# A nanobody against a bacterial mutarotase

A phenylalanine in a loop of the target, a bacterial mutarotase, lay against three side chains of the starting nanobody. Nearby, a histidine, an arginine and another phenylalanine projected from the target's strands.

Target sequence: MDLDGIYDGLYNGSVRKISNSCYTIDDLINSPNDTRRGISLIFRPSSSVRKEISRFLDTLQQLDPNQYYYPESDMHVTILSIVSCYPEFNVASIHIPAYINLLQKAISDAKGFTLHFRGITASPSCVMIRGFPENNTLNDLRNNLRSIFKMSSLEHSIDKRYELQTAHSTVLRFRDRISDISRFLEILESYKDFYFGSCTVDSLEFVVNDWYLRKRNTEKLFSFSLPPGGDQLIE

Starting nanobody: QLQLVESGGGLVQAGGSMRLSCAASGFSTKAEMGWHRQAPGKQRELVAKIQGVIIIYDDSVKGRFTISRDNTKNTVYLQMNSLKVEDTAVYYCAAQKWSNSRVYTYWGQGTQVTVSS

Structure prediction before any mutation:
């Protein structure tokens, strides 16, 4: 199934659930008792893409101000969740250089690539921007990461919940009842094919993060540069 | 074939109005289209864009310029009111095509707008 089909399936399934009031409200998003932490490899969209996303979120926020709208500082694309967040995770108890060494090996052949942000999708708990890599670099990188960590003795939970196949950015989480479901879904539909812009993915961040990847709860452990891509034809 | 043809530019006095048109051939009516401008010695900058019901304006033209689209003619319009000397530029129509997880931006040849004081 191609990436458009994956995103459309998520969107159509989620719209059906949301229209029937079968969406999930996140009770932990403002909780001081949420101590869940983990480690991830992420990319942060450019300021121009973040601004376009923020305009979209402002439209939704005017209709429904009580949901959780990601600030620009927190917007991200998860390349891979290496250790899914849990309450007793402690970065001081892991061997960071060993993780960096494995990450460097998995990343060493990857080149910078263009990621396009076009349209939105959803889950029963959130709204996401659709990301589309121009080539196979992201898939190859993810497969290298999966292989290297699964062959290692390091703690990881890669693919334990599901296999990440998309390059999406979560930008809204449901924190309260949706006040006008019909109008909310109408706005989502109007943005389904909207072009938010593109970024060159030339730097990946290895981070300790909370569940929501809020910048204030995220510590950058290392940054990996991707050299410029080759002469691939784009026609 | 994909083609963008601008019309409607020219000379106008400050405070005046002008309407630009861009006829698009070969583009989806769902495609993002818009207007950019390039003043002498400056980089090309967005003026306004439209995709479906979503319209975005640069702050410098908000309230003075209006972008609209006639899907039956696949034509995008830019109504420019309360023109200022600072609006003097070559105005370019732009349209996007989405294919194979890529966006391609196509440009018209441009039309000169000159605002005299």
């Amino acid at each position: 199934m191609d990436l458009d089909g994956i995103y459309d399936g998520l969107y159509n399934g989620s719209v059906r659930k949301i229209s029937n009031s079968c969406y999930t409200i996140d009770d932990l998003i403002n909780s001081p008792n949420d101590t869940r932490r983990g480690i991830s490899l992420i990319f942060r969209p450019s300021s121009s893409v973040r601004k376009e996303i923020s305009r979209f979120l402002d439209t939704l926020q005017q209709l429904d101000p009580n949901q959780y709208y990601y600030p620009e500082s927190d917007m991200h694309v998860t390349i891979l969740s290496i250790v899914s967040c849990y309450p007793e995770f402690n970065v001081a108890s892991i061997h960071i250089p060993a993780y960096i060494n494995l990450l460097q090996k998995a990343i060493s052949d990857a080149k910078g690539f263009t990621l396009h942000f076009r349209g939105i999708t959803a889950s029963p708990s959130c709204v996401m921007i659709r990301g589309f890599p121009e080539n196979n670099t992201l898939n190859d990188l993810r497969n290298n990461l999966r292989s290297i960590f699964k062959m290692s003795s390091l703690e990881h939970s890669i693919d334990k919940r599901y296999e990440l196949q998309t390059a999406h950015s979560t930008v809204l989480r449901f924190r309260d009842r949706i006040s006008d479901i019909s109008r909310f879904l109408e706005i989502l539909e109007s943005y389904k094919d909207f072009y938010f812009g593109s970024c060159t993915v030339d730097s990946l961040e290895f981070v300790v993060n909370d569940w929501y990847l809020r910048k204030r709860n995220t510590e950058k452990l290392f940054s990996f540069s991707l050299p410029p891509g080759g002469d691939q034809l784009i026609e | 074939q994909l083609q963008l043809v601008e019309s409607g530019g020219g000379l106008v006095q400050a405070g005046g109005s002008m309407r630009l048109s861009c006829a698009a051939s070969g583009f989806s009516t769902k495609a993002e289209m818009g207007w950019h401008r390039q003043a002498p010695g400056k980089q090309r900058e967005l003026v306004a864009k439209i995709q479906g019901v979503i319209i975005i304006y640069d702050d410098s033209v908000k309230g003075r310029f209006t972008i609209s689209r006639d899907n039956t003619k696949n034509t995008v319009y830019l109504q420019m009111n309360s023109l200022k000397v600072e609006d003097t530029a070559v105005y370019y129509c732009a349209a996007q095509k989405w294919s194979n997880s890529r966006v391609y931006t196509y440009w018209g040849q441009g039309t000169q707008v000159t605002v005299s004081s």

Every structure and binding outcome here was predicted by computation, and none was measured. Numbering runs sequentially along each chain rather than following an antibody scheme. All edits were made in the binder, and each mutant was compared with its parent, the best design up to that point.

## CDR2 and the target's Phe194 loop

Ile54Leu changed a residue in the binder's second complementarity-determining region (CDR2) that rested against target Tyr191 and Phe194. This mutant was predicted to bind far worse. It gave no reliable pose, so its contacts could not explain the loss. Leucine is about as hydrophobic as isoleucine but branches one carbon farther from the backbone, which suggests that shape mattered.

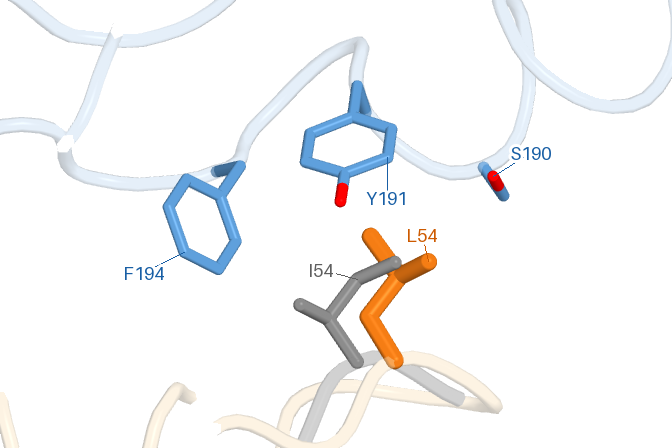
Ile54Leu beside target Ser190, Tyr191 and Phe194, with the old side chain gray, the new one orange and the target's residues blue. In every panel, a dashed line is a polar contact in that particular model; some don't hold up in repeat predictions, and the text doesn't count them.

Gln51Trp replaced a glutamine that touched target Phe194 and hydrogen-bonded to the backbone of the flanking Asp193 and Tyr195. The computed effect on binding was strongly negative, and the nanobody could not be placed with confidence. A bulky indole may not have fitted so close to the target's backbone.

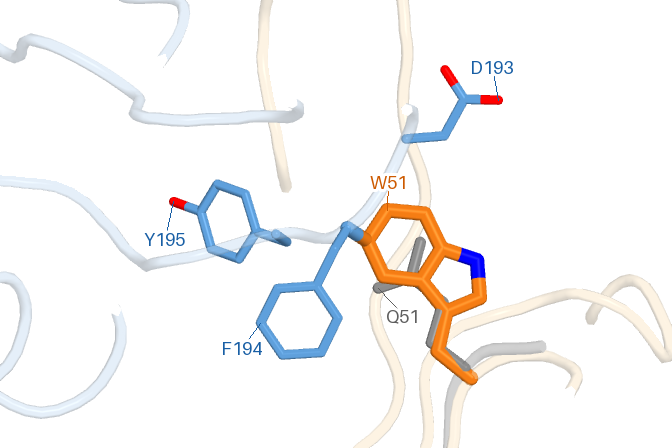
Gln51Trp beside target Asp193, Phe194 and Tyr195.

## CDR3 near target Phe132 and Glu134

Arg102Leu removed an arginine that lay against target Glu134 and formed a salt bridge with it. Here, predicted binding got much worse, with no dependable pose. Leucine offers neither charge nor side-chain hydrogen bonds, so it was probably a poor neighbor for a carboxylate.

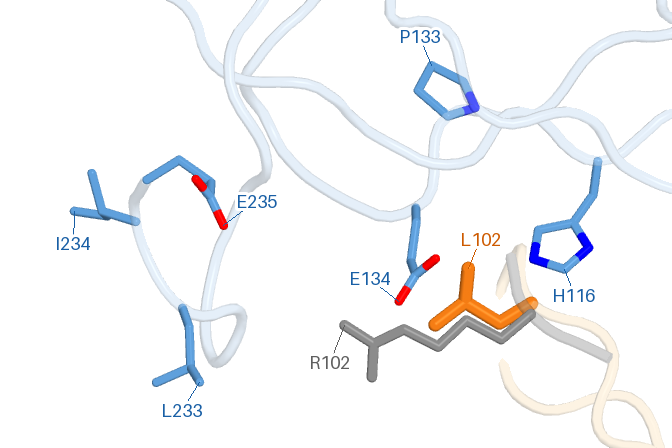
Arg102Leu with target His116, Pro133, Glu134 and the C-terminal residues Leu233 to Glu235.

Ser101Asn enlarged a small polar residue in contact with target Phe132. For this mutant, the modelled interface bound better, and it became the parent. Asn101 still touched target Phe132, while binder Arg102 gained a contact with target His116. The benefit may therefore have come from a small repositioning of CDR3.

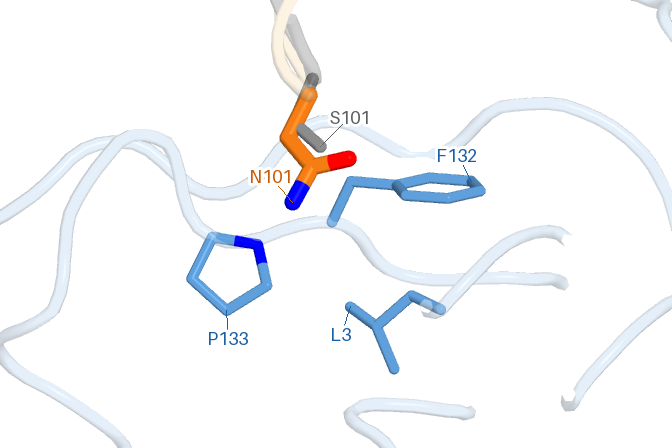
Ser101Asn beside target Leu3, Phe132 and Pro133.

## Across the CDR2 and CDR3 contacts

Gln51Gly/Asn101Val edited both loops, replacing the glutamine bonded to the target's backbone and the asparagine against target Phe132. The predicted effect was strongly negative, and no trustworthy pose emerged. Glycine cannot supply side-chain hydrogen bonds, and valine might have distorted CDR3, but neither edit could be blamed alone.

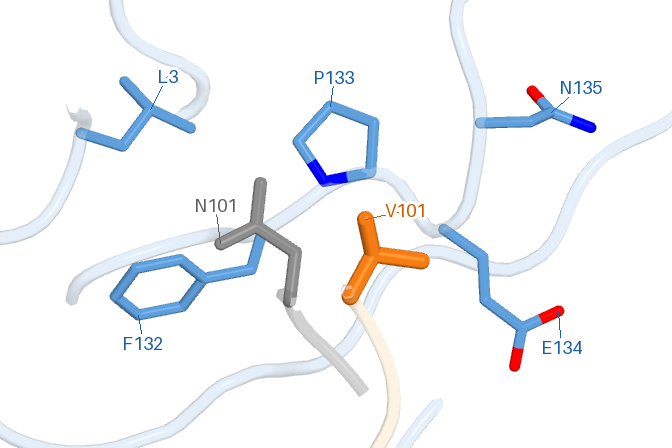
Asn101Val, with the mutant laid onto the parent's pose, near target Leu3, Phe132, Pro133, Glu134 and Asn135.

Gln51His put a small polar ring in place of that same glutamine, beside target residues Asp193 to Tyr195. Predicted binding stayed about where it was, and the parent was kept. His51 lost the backbone hydrogen bonds but leaned on target Asp193 and Phe194, and binder Lys49 also reached that phenylalanine. The added packing plausibly offset the missing bonds.

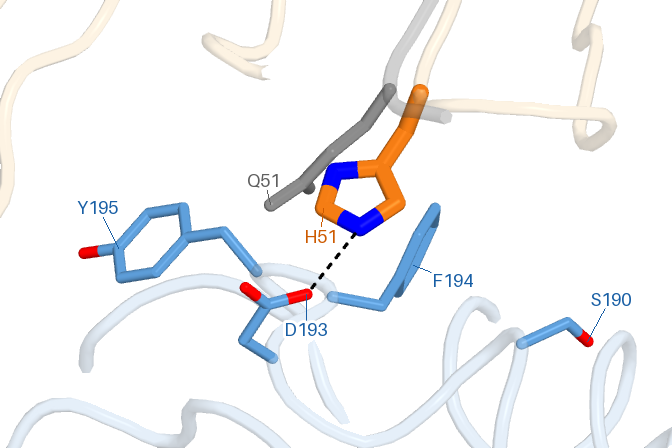
Gln51His beside target Ser190, Asp193, Phe194 and Tyr195.

Arg102Tyr replaced the arginine that now touched target His116 as well as pairing with target Glu134. The mutant was expected to bind far worse, and its placement was uncertain. As with leucine, a largely hydrophobic side chain seemed unable to stand in for a flexible, polar one.

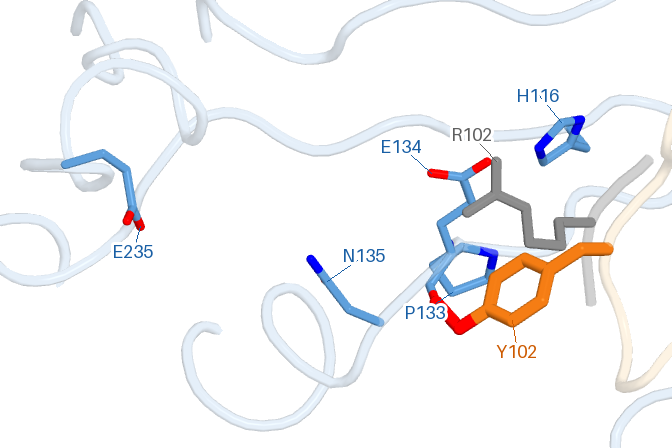
Arg102Tyr among target His116, Pro133, Glu134, Asn135 and Glu235.

Ile54Met swapped the isoleucine against target Tyr191 and Phe194 for a longer, unbranched residue. Its effect on computed binding was strongly negative. Met54 kept both aromatic contacts and reached target Arg55, while binder Ile56 lost its own contact with that arginine. Together with the leucine mutant, this suggested a need for isoleucine's compact shape, beyond hydrophobicity alone.

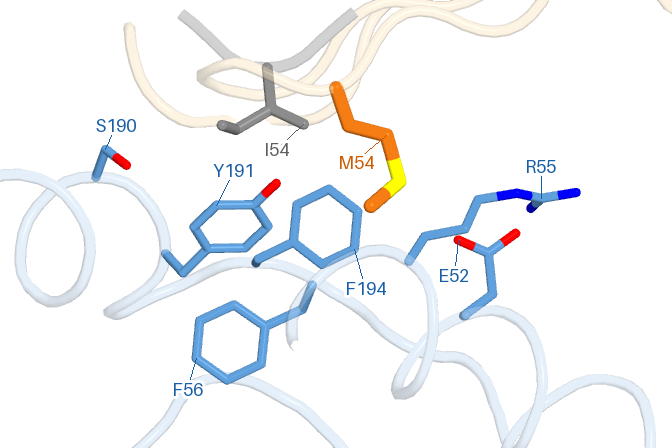
Ile54Met among target Glu52, Arg55, Phe56, Ser190, Tyr191 and Phe194.

Arg102Gln took the charge off the residue contacting target His116 and Glu134. With this edit, predicted binding got worse, though by less than with leucine or tyrosine, and the arginine stayed. Gln102 touched both target residues but made no salt bridge. A flexible polar chain apparently preserved the fit, while arginine's charge or reach added something more.

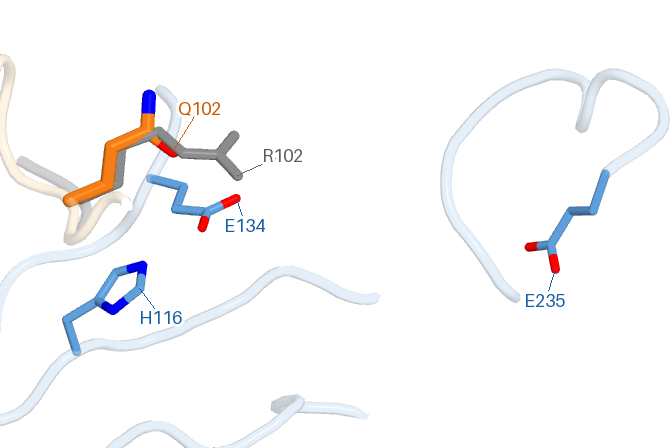
Arg102Gln beside target His116, Glu134 and Glu235.

## Around target Asp193 and Tyr195

Glu32Arg reversed the charge of a CDR1 residue that only grazed target Tyr195. The modelled interface bound about as well as before, so the edit was not carried forward. Arg32 lay against target Phe194 and Tyr195 and hydrogen-bonded to the latter's backbone. These extra contacts brought no clear gain, perhaps because confining a long, charged side chain has its own cost.

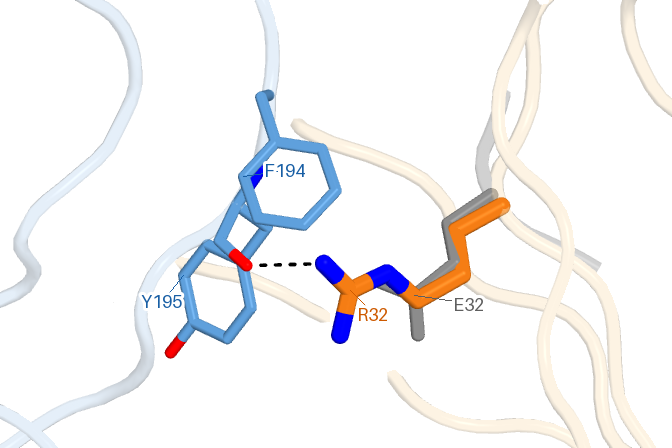
Glu32Arg beside target Phe194 and Tyr195.

Gly52Arg/Gln96Leu changed a CDR2 glycine with no lasting target contact and a CDR3 glutamine that merely brushed target Tyr195. The predicted effect was positive, and both edits entered the parent. Binder Arg52 formed a salt bridge with target Asp193, binder Leu96 settled against target Tyr195, and binder Gln51 gained another hydrogen bond to that aspartate. Charge pairing and hydrophobic contact could each have helped, but no mutant separated them.

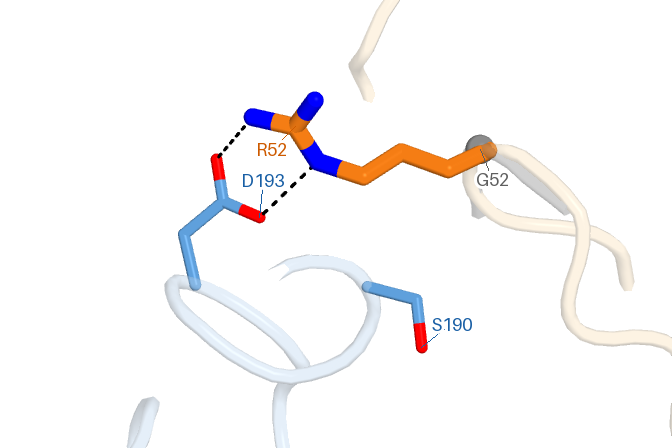
Gly52Arg beside target Ser190 and Asp193.

Glu32Gln exchanged the acid at the edge of target Tyr195 for its amide. In this case, predicted binding got better, and the mutant became the parent. Gln32 hydrogen-bonded to the backbone of target Tyr195. Arginine had also made such a bond and removed the negative charge, so glutamine's advantage probably lay in doing both with a smaller, neutral side chain.

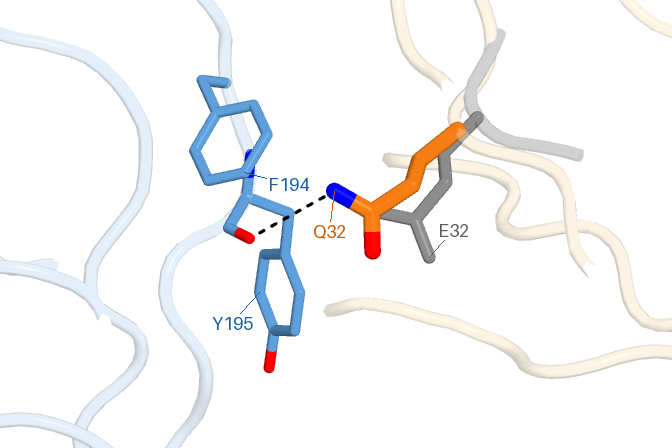
Glu32Gln beside target Phe194 and Tyr195.

## The target's strands and the neighboring loop

Ile54Leu/Trp98Glu altered the isoleucine against target Tyr191 and Phe194, along with a CDR3 tryptophan spanning target His116, Arg118 and Phe132. The mutant was predicted to bind far worse. Leu54 kept both aromatic partners, whereas Glu98 retained only target Arg118, now with a salt bridge. Binder Asn101 lost touch with target Phe132, and binder Gln51 lost its extra bond to target Asp193. Giving up the broad indole surface may have been costly, but Ile54Leu alone had already fared very poorly, so the share due to Trp98Glu remained unknown.

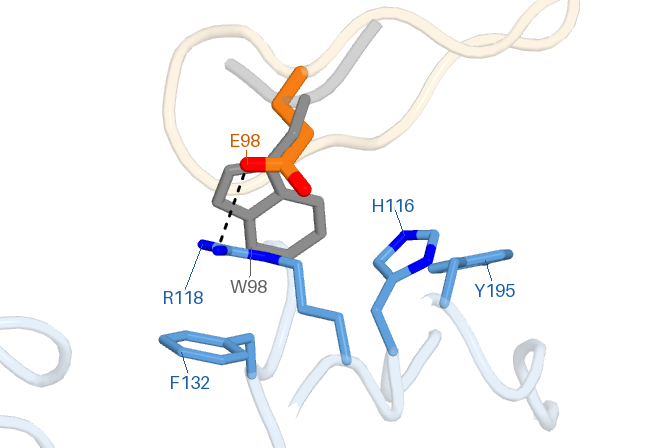
Trp98Glu among target His116, Arg118, Phe132 and Tyr195.

Gln51His was tried in the current parent, where the glutamine had its extra bond to target Asp193 besides the backbone bonds and the contact with target Phe194. The computed effect was about neutral, and the glutamine stayed. His51 touched both target residues and hydrogen-bonded to the aspartate, but lost the backbone bonds. Binder Gln32 gained contact with target Phe194, while binder Val103 lost target His116. Gains and losses again seemed to balance.

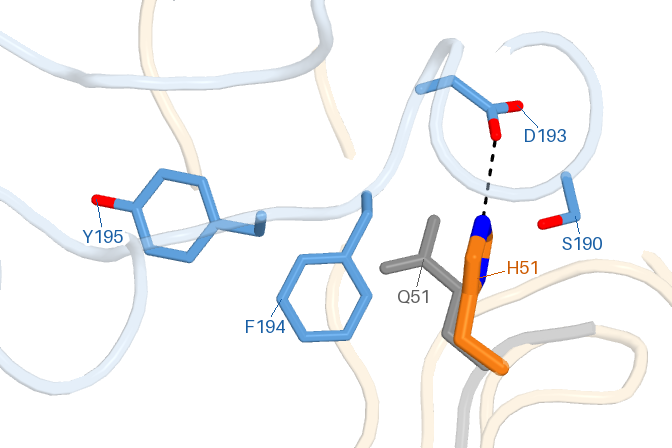
Gln51His in the later parent, beside target Ser190, Asp193, Phe194 and Tyr195.

## The whole interface

The best design carried Glu32Gln/Gly52Arg/Gln96Leu/Ser101Asn. It was predicted to bind far better than the starting nanobody, and its interface was modelled with confidence.

Final nanobody: QLQLVESGGGLVQAGGSMRLSCAASGFSTKAQMGWHRQAPGKQRELVAKIQRVIIIYDDSVKGRFTISRDNTKNTVYLQMNSLKVEDTAVYYCAALKWSNNRVYTYWGQGTQVTVSS

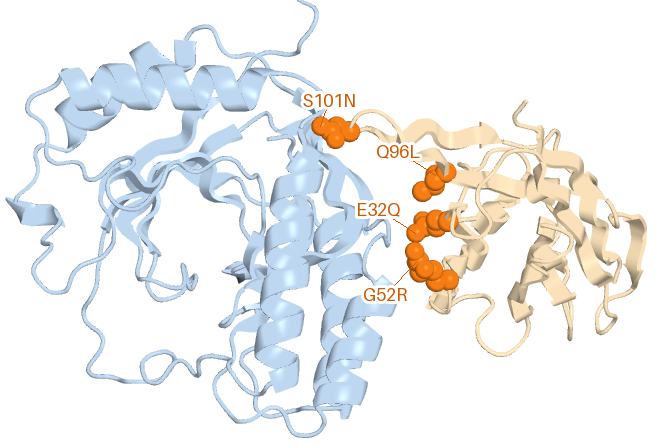
The final complex, with the target pale blue, the binder pale orange and the side chains that differ from the start shown as orange spheres.

Around the target's Phe194 loop, the predictions favored isoleucine at binder position 54 and glutamine or histidine at 51, with neutral glutamine at 32 reaching the backbone of target Tyr195. They also favored binder Arg52 and Leu96, tested only together, against target Asp193 and Tyr195, although that arginine sat near the like-charged target Lys192. Binder Lys49 and Ile56 met target Glu52 and Arg55, respectively, but were never varied.

Along the target's strands, the predictions favored asparagine at binder position 101 and arginine at 102. That arginine still touched target His116 and Glu134 in the final model but showed no salt bridge, so its value may not rest on charge alone. Binder Trp98 and Val103 supplied nonpolar contact, though neither was tested on its own.

The predictions argued against leucine or methionine at binder position 54, tryptophan at 51, and uncharged replacements at 102, especially hydrophobic ones. Overall, they favored closely fitting side chains on the target's aromatic rings, with polar partners for its loop backbone and acidic residues.